Fitting an antibody to the helical face of HPr

HPr, a small bacterial phosphocarrier protein, presents an antibody with a mixed surface. Its helices expose greasy side chains right beside charged and polar ones, with strands and loops along the rim. A binder has to cover the nonpolar parts without stranding polar groups away from water.

The target sequence: MHKKTIMLNSDEGLHARPAAKFVQKANKYQSEIEIEFCGSRVNGKSIIGIMSLGAYPGENITIMANGVDEKKAVEDLINFLQSGYKEI

The starting antibody Fv: VH: EVQLLESGGGVVQPGGSLRLSCAASGFTSNFLGSNWVRQAPGRGLEWVSAINRSGTITYYADSVKGRFTISRDNSKNTLYLQMNSLRAEDTAVYYCAKRTGERVSRDNYEFVDYWGQGTLVTVSS VL: DIVMTQSPLSLPVTPGEPASISCRSSQSLLLEDIVTILDWYLQKPGQSPQLLIYLLSYRASGVPDRFSGSGSGTDFTLKISRVEAEDVGVYYCMQILQFPLTFGQGTRLEIK

Computed backbone of the complex, before any changes:
């Protein structure tokens, strides 16, 4: 398992549009993906799960991946989130 | 049981002010966002304002911008709507509405909505 | 602003018959080819609105499976397979893709 904690620094955080983009990107990896925020864990490949977090700019989240591509998955998803949700 | 209770409605003259409150009771829960929605008599639903969970980001319908202020006090589980410079067209039942995301199973989630009973605001001369 | 347009605005139905309500958005509500950000609400007479369907097709907790939602990026349908007396009220579609959040005009379902 690989994990990293980051601060959301985009204008939109993880609500509807950024959440959908995150899920789309997360689904490209074989690893299981989870996000933790304020003690809640959600499946990072579930749109309802991600939207259920309620995470906004300036809040910290933890991305966790477990699988053959776990390091790449975490690195790529973090880069996506820190780039302001632009495609890398 | 989760319940939302609006209060603060009443009759006011044009140009007046009211402060609406929406208290959450019966649980401790992480609402995803909080909204005010209004309904003029005999009319449809109109979204008025929203605030994020931390209270740091707010949104307003154009019809109320500059006159209404949404806020929240998380220590009291209470949502507020300060309404200033009220107009006849602001006459409506005001609902607070909140949504939670609930885990149903390991990988399944659902949204649950909560709505208060509404509080009537009447703006008339 | 995203405009939501419902039809019909009034829908008299015989109990036991199917009913269908249309909603159209002025912009696509399909987000990233993943999810359609469209909700349906029912407001029964004298009551607050209640969520029926969220994200196009997911039934809210406690909503009977005779209710279903479907659609495309701009054209949406709520279906009731067999209308019951308790289904009377005003149905609203709503988009939550972007602010300001917007409702359709409402469709009043009545038993004739």
């Amino acid at each position: 398992m690989h994990k990293k904690t980051i601060m959301l620094n985009s204008d939109e955080g993880l609500h509807a549009r950024p959440a959908a983009k995150f899920v789309q990107k997360a689904n490209k990896y074989q690893s299981e993906i989870e996000i933790e925020f304020c003690g809640s864990r959600v499946n990072g490949k579930s749109i309802i799960g991600i939207m259920s977090l309620g995470a906004y700019p300036g809040e910290n989240i933890t991305i966790m991946a477990n699988g053959v591509d776990e390091k790449k998955a975490v690195e790529d998803l973090i880069n996506f989130l820190q780039s302001g949700y632009k495609e890398i | 049981e989760v319940q939302l209770l609006e209060s603060g409605g009443g009759v006011v003259q044009p140009g007046g002010s009211l402060r609406l409150s929406c208290a959450a009771s019966g649980f401790t829960s992480n609402f995803l966002g909080s909204n005010w929605v209004r309904q003029a008599p005999g009319r449809g639903l109109e979204w008025v304002s929203a605030i994020n969970r931390s209270g740091t980001i707010t949104y307003y319908a154009d019809s109320v911008k500059g006159r209404f202020t949404i806020s929240r006090d998380n220590s009291k589980n209470t949502l507020y709507l300060q309404m200033n410079s009220l107009r006849a067209e602001d006459t409506a039942v005001y609902y607070c509405a909140k949504r939670t995301g609930e885990r149903v199973s390991r990988d399944n989630y659902e949204f649950v909505d909560y709505w208060g009973q509404g509080t009537l605001v009447t703006v008339s001369s | 602003d995203i405009v939501m347009t419902q039809s019909p605005l009034s829908l008299p139905v015989t109990p036991g018959e199917p009913a269908s309500i249309s909603c159209r958005s002025s912009q696509s509500l399909l987000l990233e080819d993943i999810v359609t950000i469209l909700d349906w609400y029912l407001q029964k007479p004298g009551q607050s609105p209640q969520l029926l369907i969220y994200l196009l097709s997911y039934r809210a907790s406690g909503v009977p499976d005779r209710f279903s939602g479907s659609g495309s990026g701009t054209d949406f349908t709520l279906k009731i397979s067999r209308v019951e007396a308790e289904d009377v009220g005003v149905y609203y579609c709503m988009q939550i893709l972007q602010f300001p959040l917007t409702f359709g005009q409402g469709t009043r379902l009545e038993i004739k």

Structures and outcomes here are all computed, with each effect judged by comparing predicted interfaces, and nothing is measured. Antibody residues carry H: or L: for the heavy or light chain and are numbered sequentially along each, not by an antibody scheme. Residues without a prefix belong to HPr. Each variant is built on the best design so far, the parent sequence, and compared with it.

The first variant changes H:Ile57 to Ala in CDR-H2 and L:Leu31 to Trp in CDR-L1, for a predicted loss. The alanine trades Pro57 for Tyr56. The tryptophan keeps Ala20, hydrogen-bonds to the Arg17 backbone and reaches Lys21, but it leaves Ala16, and neighbouring L:Glu32 loses its backbone hydrogen bond to Gln24. The big ring may displace the loop.

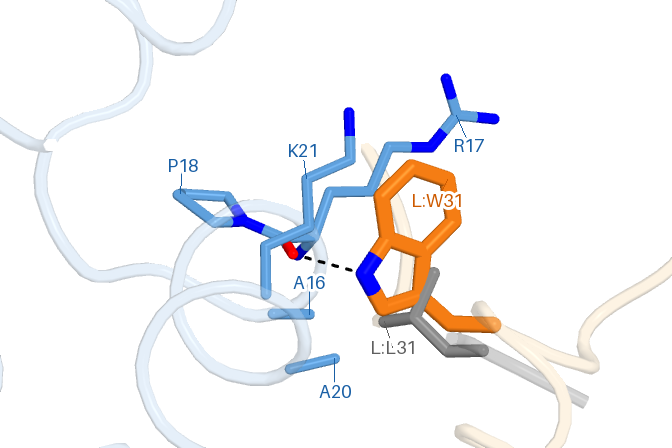
L:Leu31 to Trp near Ala16, Arg17, Ala20 and Lys21, with the old side chain gray, the new one orange and target residues blue. Each close-up shows one of several predicted models, with close polar atoms joined by dashes; the text goes by what most predictions agree on, which may be fewer bonds.

Pairing H:Phe111 to Ile in CDR-H3 with L:Glu32 to Phe also gives a predicted loss. In the parent sequence, H:Phe111 covers Ile48 and Met51, while L:Glu32 lies against Ala20 and Lys21. The variant cannot be placed reliably, so its contacts offer no explanation.

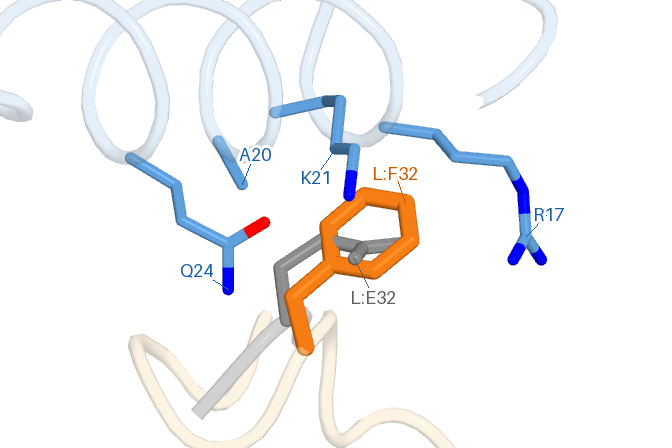
L:Glu32 to Phe, with Arg17, Ala20, Lys21 and Gln24.

H:Ile57 to Val with H:Val112 to Gly is a predicted loss. The shorter residue at H:57 moves from Pro57 to Tyr56. H:112 has no lasting target contact either way, though glycine could loosen CDR-H3.

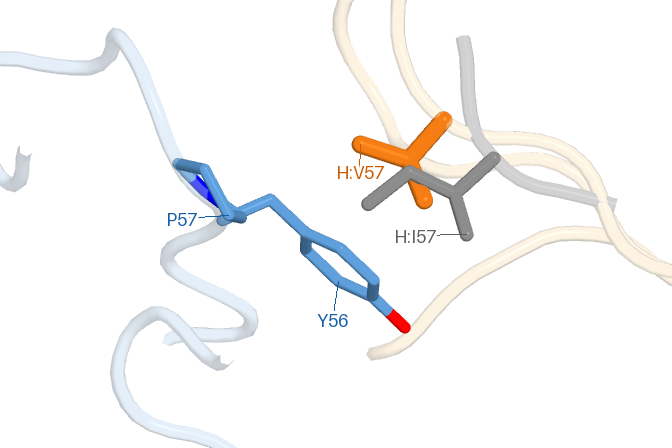
H:Ile57 to Val beside Tyr56 and Pro57.

Changing H:Leu32 to Lys in CDR-H1 and L:Leu55 to Ile in CDR-L2 brings a predicted loss. The lysine leaves Ser52 for Phe37 and Leu53 and hydrogen-bonds to Ser40, while L:55 stays on Ile48. Holding a charge beside nonpolar side chains may cost more than the new bond repays.

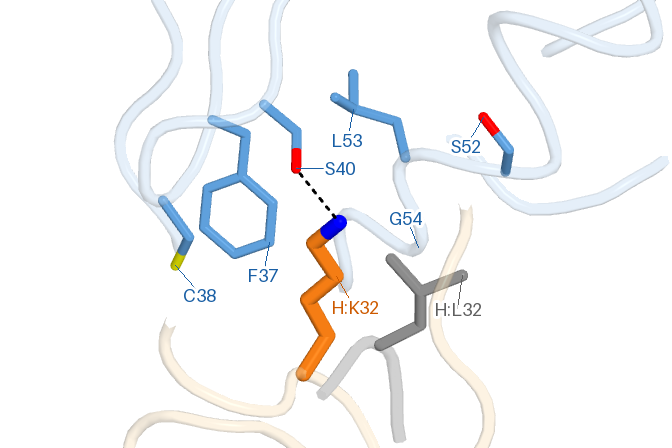
H:Leu32 to Lys near Phe37, Ser40, Ser52 and Leu53, with the old binder laid onto the new pose.

With H:Ser54 to Asp in CDR-H2 and L:Leu31 to Phe, the predicted loss is large. The serine had no regular partner, the leucine lay along Ala16, Arg17 and Ala20, and no dependable binding arrangement emerges without them. A second aromatic at L:31 hints at limited room, though the new charge could also be responsible.

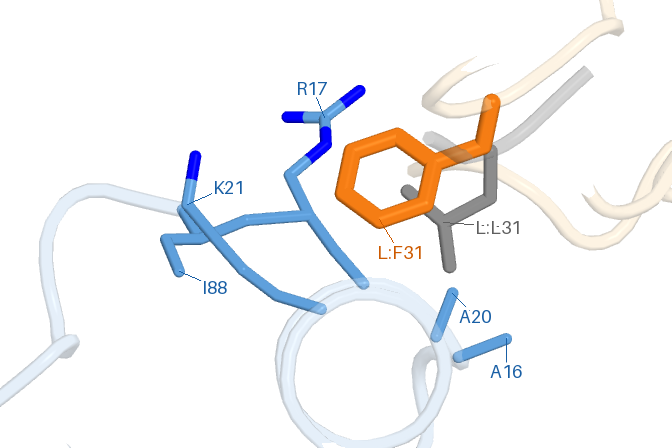
L:Leu31 to Phe, with Ala16, Arg17, Ala20 and Lys21.

H:Leu32 to Val with L:Ile37 to Phe in CDR-L1 yields a predicted gain. The valine retains Ser52. Where the isoleucine made no consistent contact, the phenylalanine reaches Ala16, Ala20 and Met51, plausibly filling a nonpolar gap between helices. In CDR-H3, the backbones of H:Gly101 and H:Asp107 gain hydrogen bonds to Ser52 and Asn43, respectively. Both mutations enter the parent sequence.

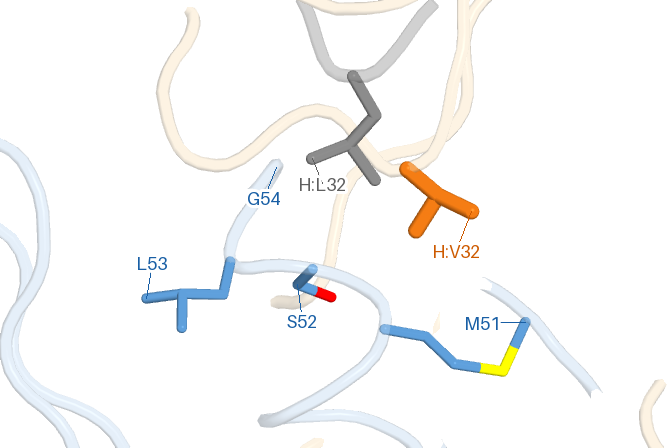
H:Leu32 to Val beside Met51, Ser52 and Leu53.

H:Glu110 to Leu in CDR-H3 and L:Phe37 to Asp produce a large predicted loss. H:110 gives up only a faint touch on Ile48, but the aspartate merely grazes Ala16 and Met51 and misses Ala20. A short, charged side chain is probably a poor cover for this greasy patch.

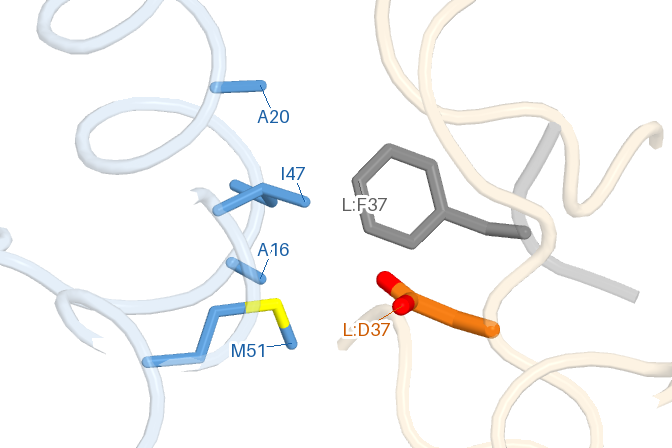
L:Phe37 to Asp facing Ala16, Ala20, Ile47 and Met51.

For H:Arg53 to Trp in CDR-H2 with H:Phe111 to Leu, the result is a predicted loss. The tryptophan stays against Tyr56 without the arginine's hydrogen bond. The leucine holds Ile48 but not Met51, and the H:Gly101 bond to Ser52 disappears. Either mutation could account for the result.

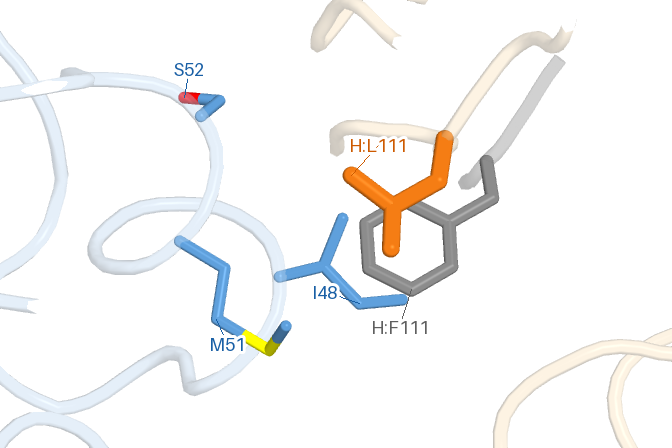
H:Phe111 to Leu near Ile48, Met51 and Ser52.

H:Asn30 to Leu in CDR-H1 plus H:Phe111 to Met is another predicted loss. H:30 lets go of Ser52, and methionine, like leucine, retains Ile48 while missing Met51. Spanning both may take the breadth of a ring.

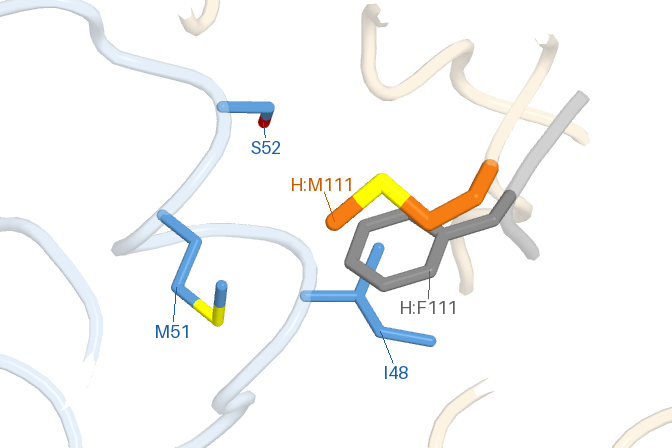
H:Phe111 to Met near Ile48, Met51 and Ser52.

Mutating H:Thr100 to Val in CDR-H3 and L:Phe37 to Thr leads to a predicted loss. H:100 drops its glancing contact with Ser52, and the H:Gly101 bond goes too. Threonine at L:37 seems too short to cover Ala16, Ala20 or Met51.

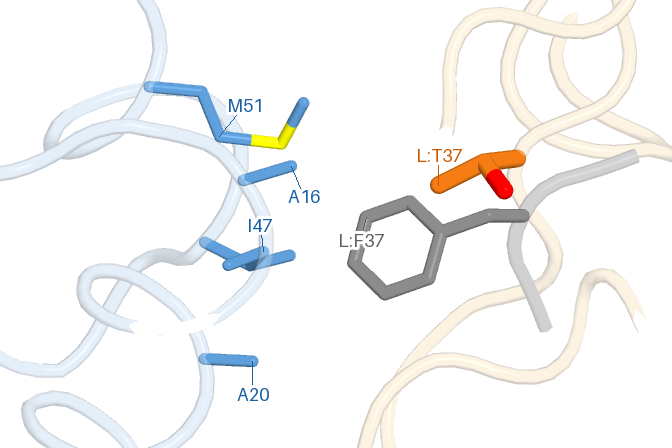
L:Phe37 to Thr opposite Ala16, Ala20, Ile47 and Met51.

H:Tyr109 to Phe in CDR-H3 with L:Phe37 to Leu leaves the prediction essentially unchanged, and the parent sequence stays. Without its hydroxyl, H:109 keeps Val42, Ile48 and Gly49 but loses Ser46 and Asn43, including a hydrogen bond to the Asn43 backbone. The leucine reaches only Ala16. The antibody shifts, however, and new light-chain contacts with Ala16, Ile47 and Ile48 may compensate.

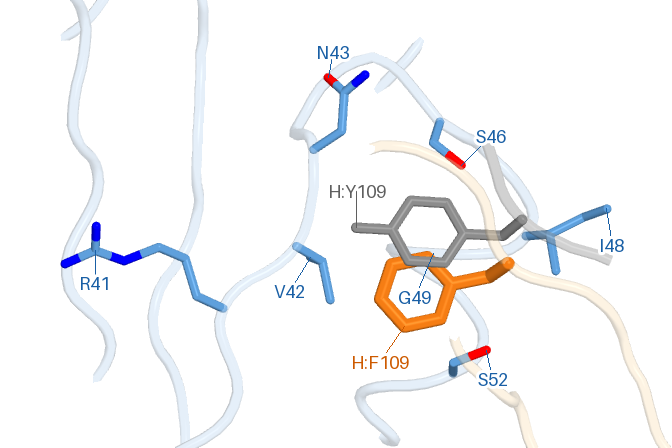
H:Tyr109 to Phe among Val42, Asn43, Ser46, Ile48 and Gly49.

Together, H:Thr100 to Asn and H:Gly101 to Asn cause a large predicted loss. Both originals sit at Ser52, the glycine bonding through its backbone. The variant's placement is too uncertain to interpret, but this stretch of CDR-H3 may need glycine's small size or flexibility.

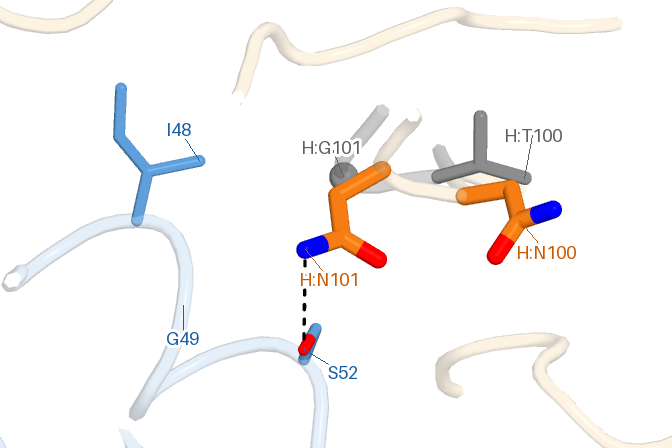
H:Thr100 to Asn and H:Gly101 to Asn, with Ile48, Gly49 and Ser52.

H:Arg103 to Trp and H:Phe111 to Val, both in CDR-H3, likewise give a large predicted loss. They remove the arginine that hydrogen-bonds to the Arg41 backbone and the ring over Ile48 and Met51. No trustworthy complex is predicted, so their shares of the damage are unknown.

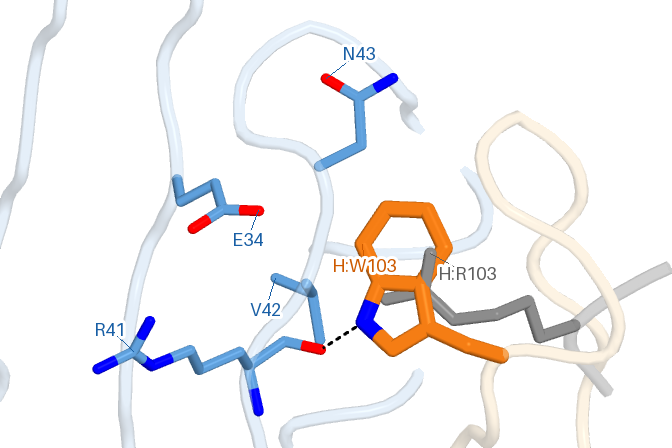
H:Arg103 to Trp near Glu34, Arg41, Val42 and Asn43.

Combining H:Asn52 to Ser in CDR-H2 with L:Leu31 to Val delivers a predicted gain. The serine meets Tyr56, which the asparagine no longer reliably did, and H:Arg53 gains a hydrogen bond to the Leu53 backbone. The valine keeps Arg17 and Ala20, although L:Glu32 loses Ala20 and its backbone bond to Gln24. Smaller side chains may let the loops settle more comfortably. This becomes the parent sequence.

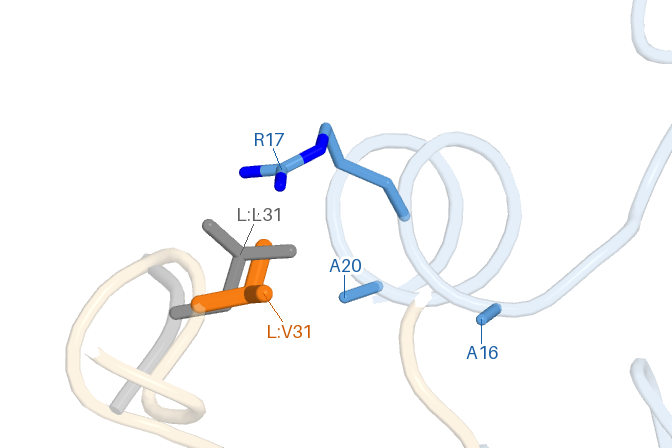
L:Leu31 to Val beside Ala16, Arg17 and Ala20.

H:Ile57 to Val returns, now with H:Glu110 to Val, and makes no real predicted difference. H:57 still rests on Tyr56 and H:110 still skims Ile48. The earlier loss with valine at H:57 may therefore reflect its partner mutation or its different parent. Neither mutation is kept.

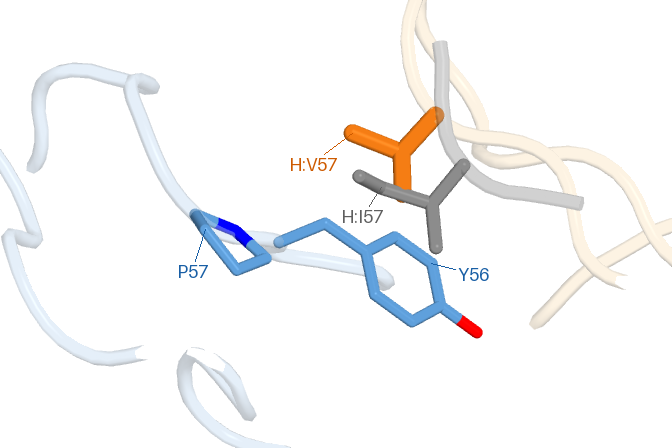
H:Ile57 to Val next to Tyr56 and Pro57.

Changing H:Arg103 to Phe and H:Arg106 to Tyr in CDR-H3 results in a predicted loss. Neither ring finds a stable partner. H:106 had none before, but H:103 forfeits its bond to the Arg41 backbone, which a phenyl ring cannot supply. The H:Asp107 bond to Asn43 also vanishes.

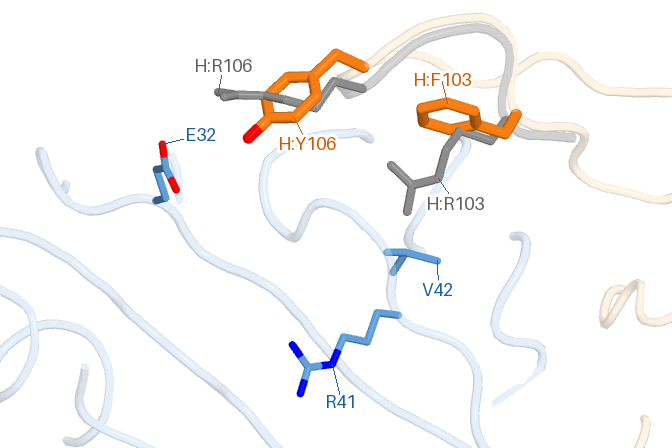
H:Arg103 to Phe and H:Arg106 to Tyr, with Glu32, Arg41 and Val42.

L:Glu32 to Ala with L:Val35 to Ala, both in CDR-L1, registers a predicted gain. L:32 remains against Lys21 and Gln24, now bonding to Gln24 through its backbone instead of its side chain. L:35 gives up Ala20 but keeps Ile47. L:Ile34 and L:Phe37 also reach Ile47, and L:Gln98 in CDR-L3 hydrogen-bonds to Arg17, suggesting that the trimmed loop seats more snugly. Both mutations are kept.

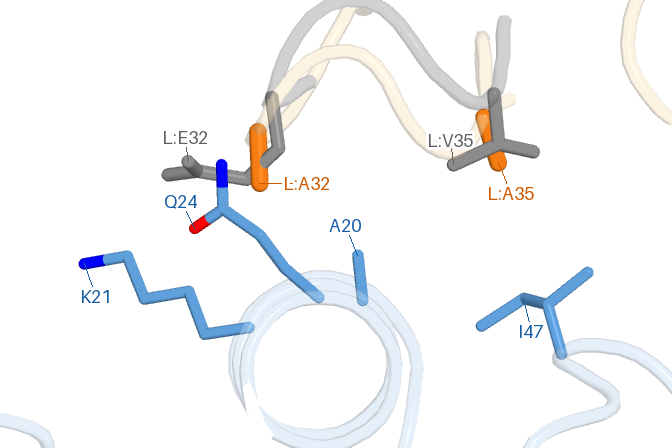
L:Glu32 to Ala and L:Val35 to Ala, with Ala20, Lys21, Gln24 and Ile47.

That variant is the best overall, with a confidently modelled interface and a large predicted gain over the start. It carries H:Val32, H:Ser52, L:Val31, L:Ala32, L:Ala35 and L:Phe37.

The final sequence: VH: EVQLLESGGGVVQPGGSLRLSCAASGFTSNFVGSNWVRQAPGRGLEWVSAISRSGTITYYADSVKGRFTISRDNSKNTLYLQMNSLRAEDTAVYYCAKRTGERVSRDNYEFVDYWGQGTLVTVSS VL: DIVMTQSPLSLPVTPGEPASISCRSSQSLLVADIATFLDWYLQKPGQSPQLLIYLLSYRASGVPDRFSGSGSGTDFTLKISRVEAEDVGVYYCMQILQFPLTFGQGTRLEIK

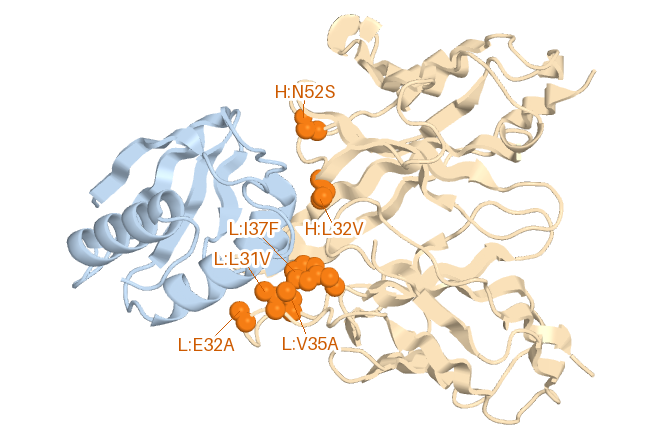
The final complex, with HPr pale blue, the antibody pale orange and side chains that differ from the start as orange spheres.

Because mutations came in pairs, what this target wants is inferred from patterns. The predictions favor broad nonpolar cover for Ala16, Ala20, Ile47, Ile48 and Met51, supplied by phenylalanines at L:37 and H:111 with help from L:Ile34. H:109 suits a ring over Val42, Ile48 and Gly49, though its hydroxyl may be dispensable. Around this core they favor compact residues: valine at H:32 and L:31, serine at H:52, alanine at L:32 and L:35, and the original threonine and glycine at H:100 and H:101. On the rim they favor arginines at H:53 and H:103, which hydrogen-bond to the target's backbone. They disfavor aromatics in place of those arginines or at L:31 and L:32, lysine at H:32, short polar or charged residues at L:37, and giving up the ring at H:111.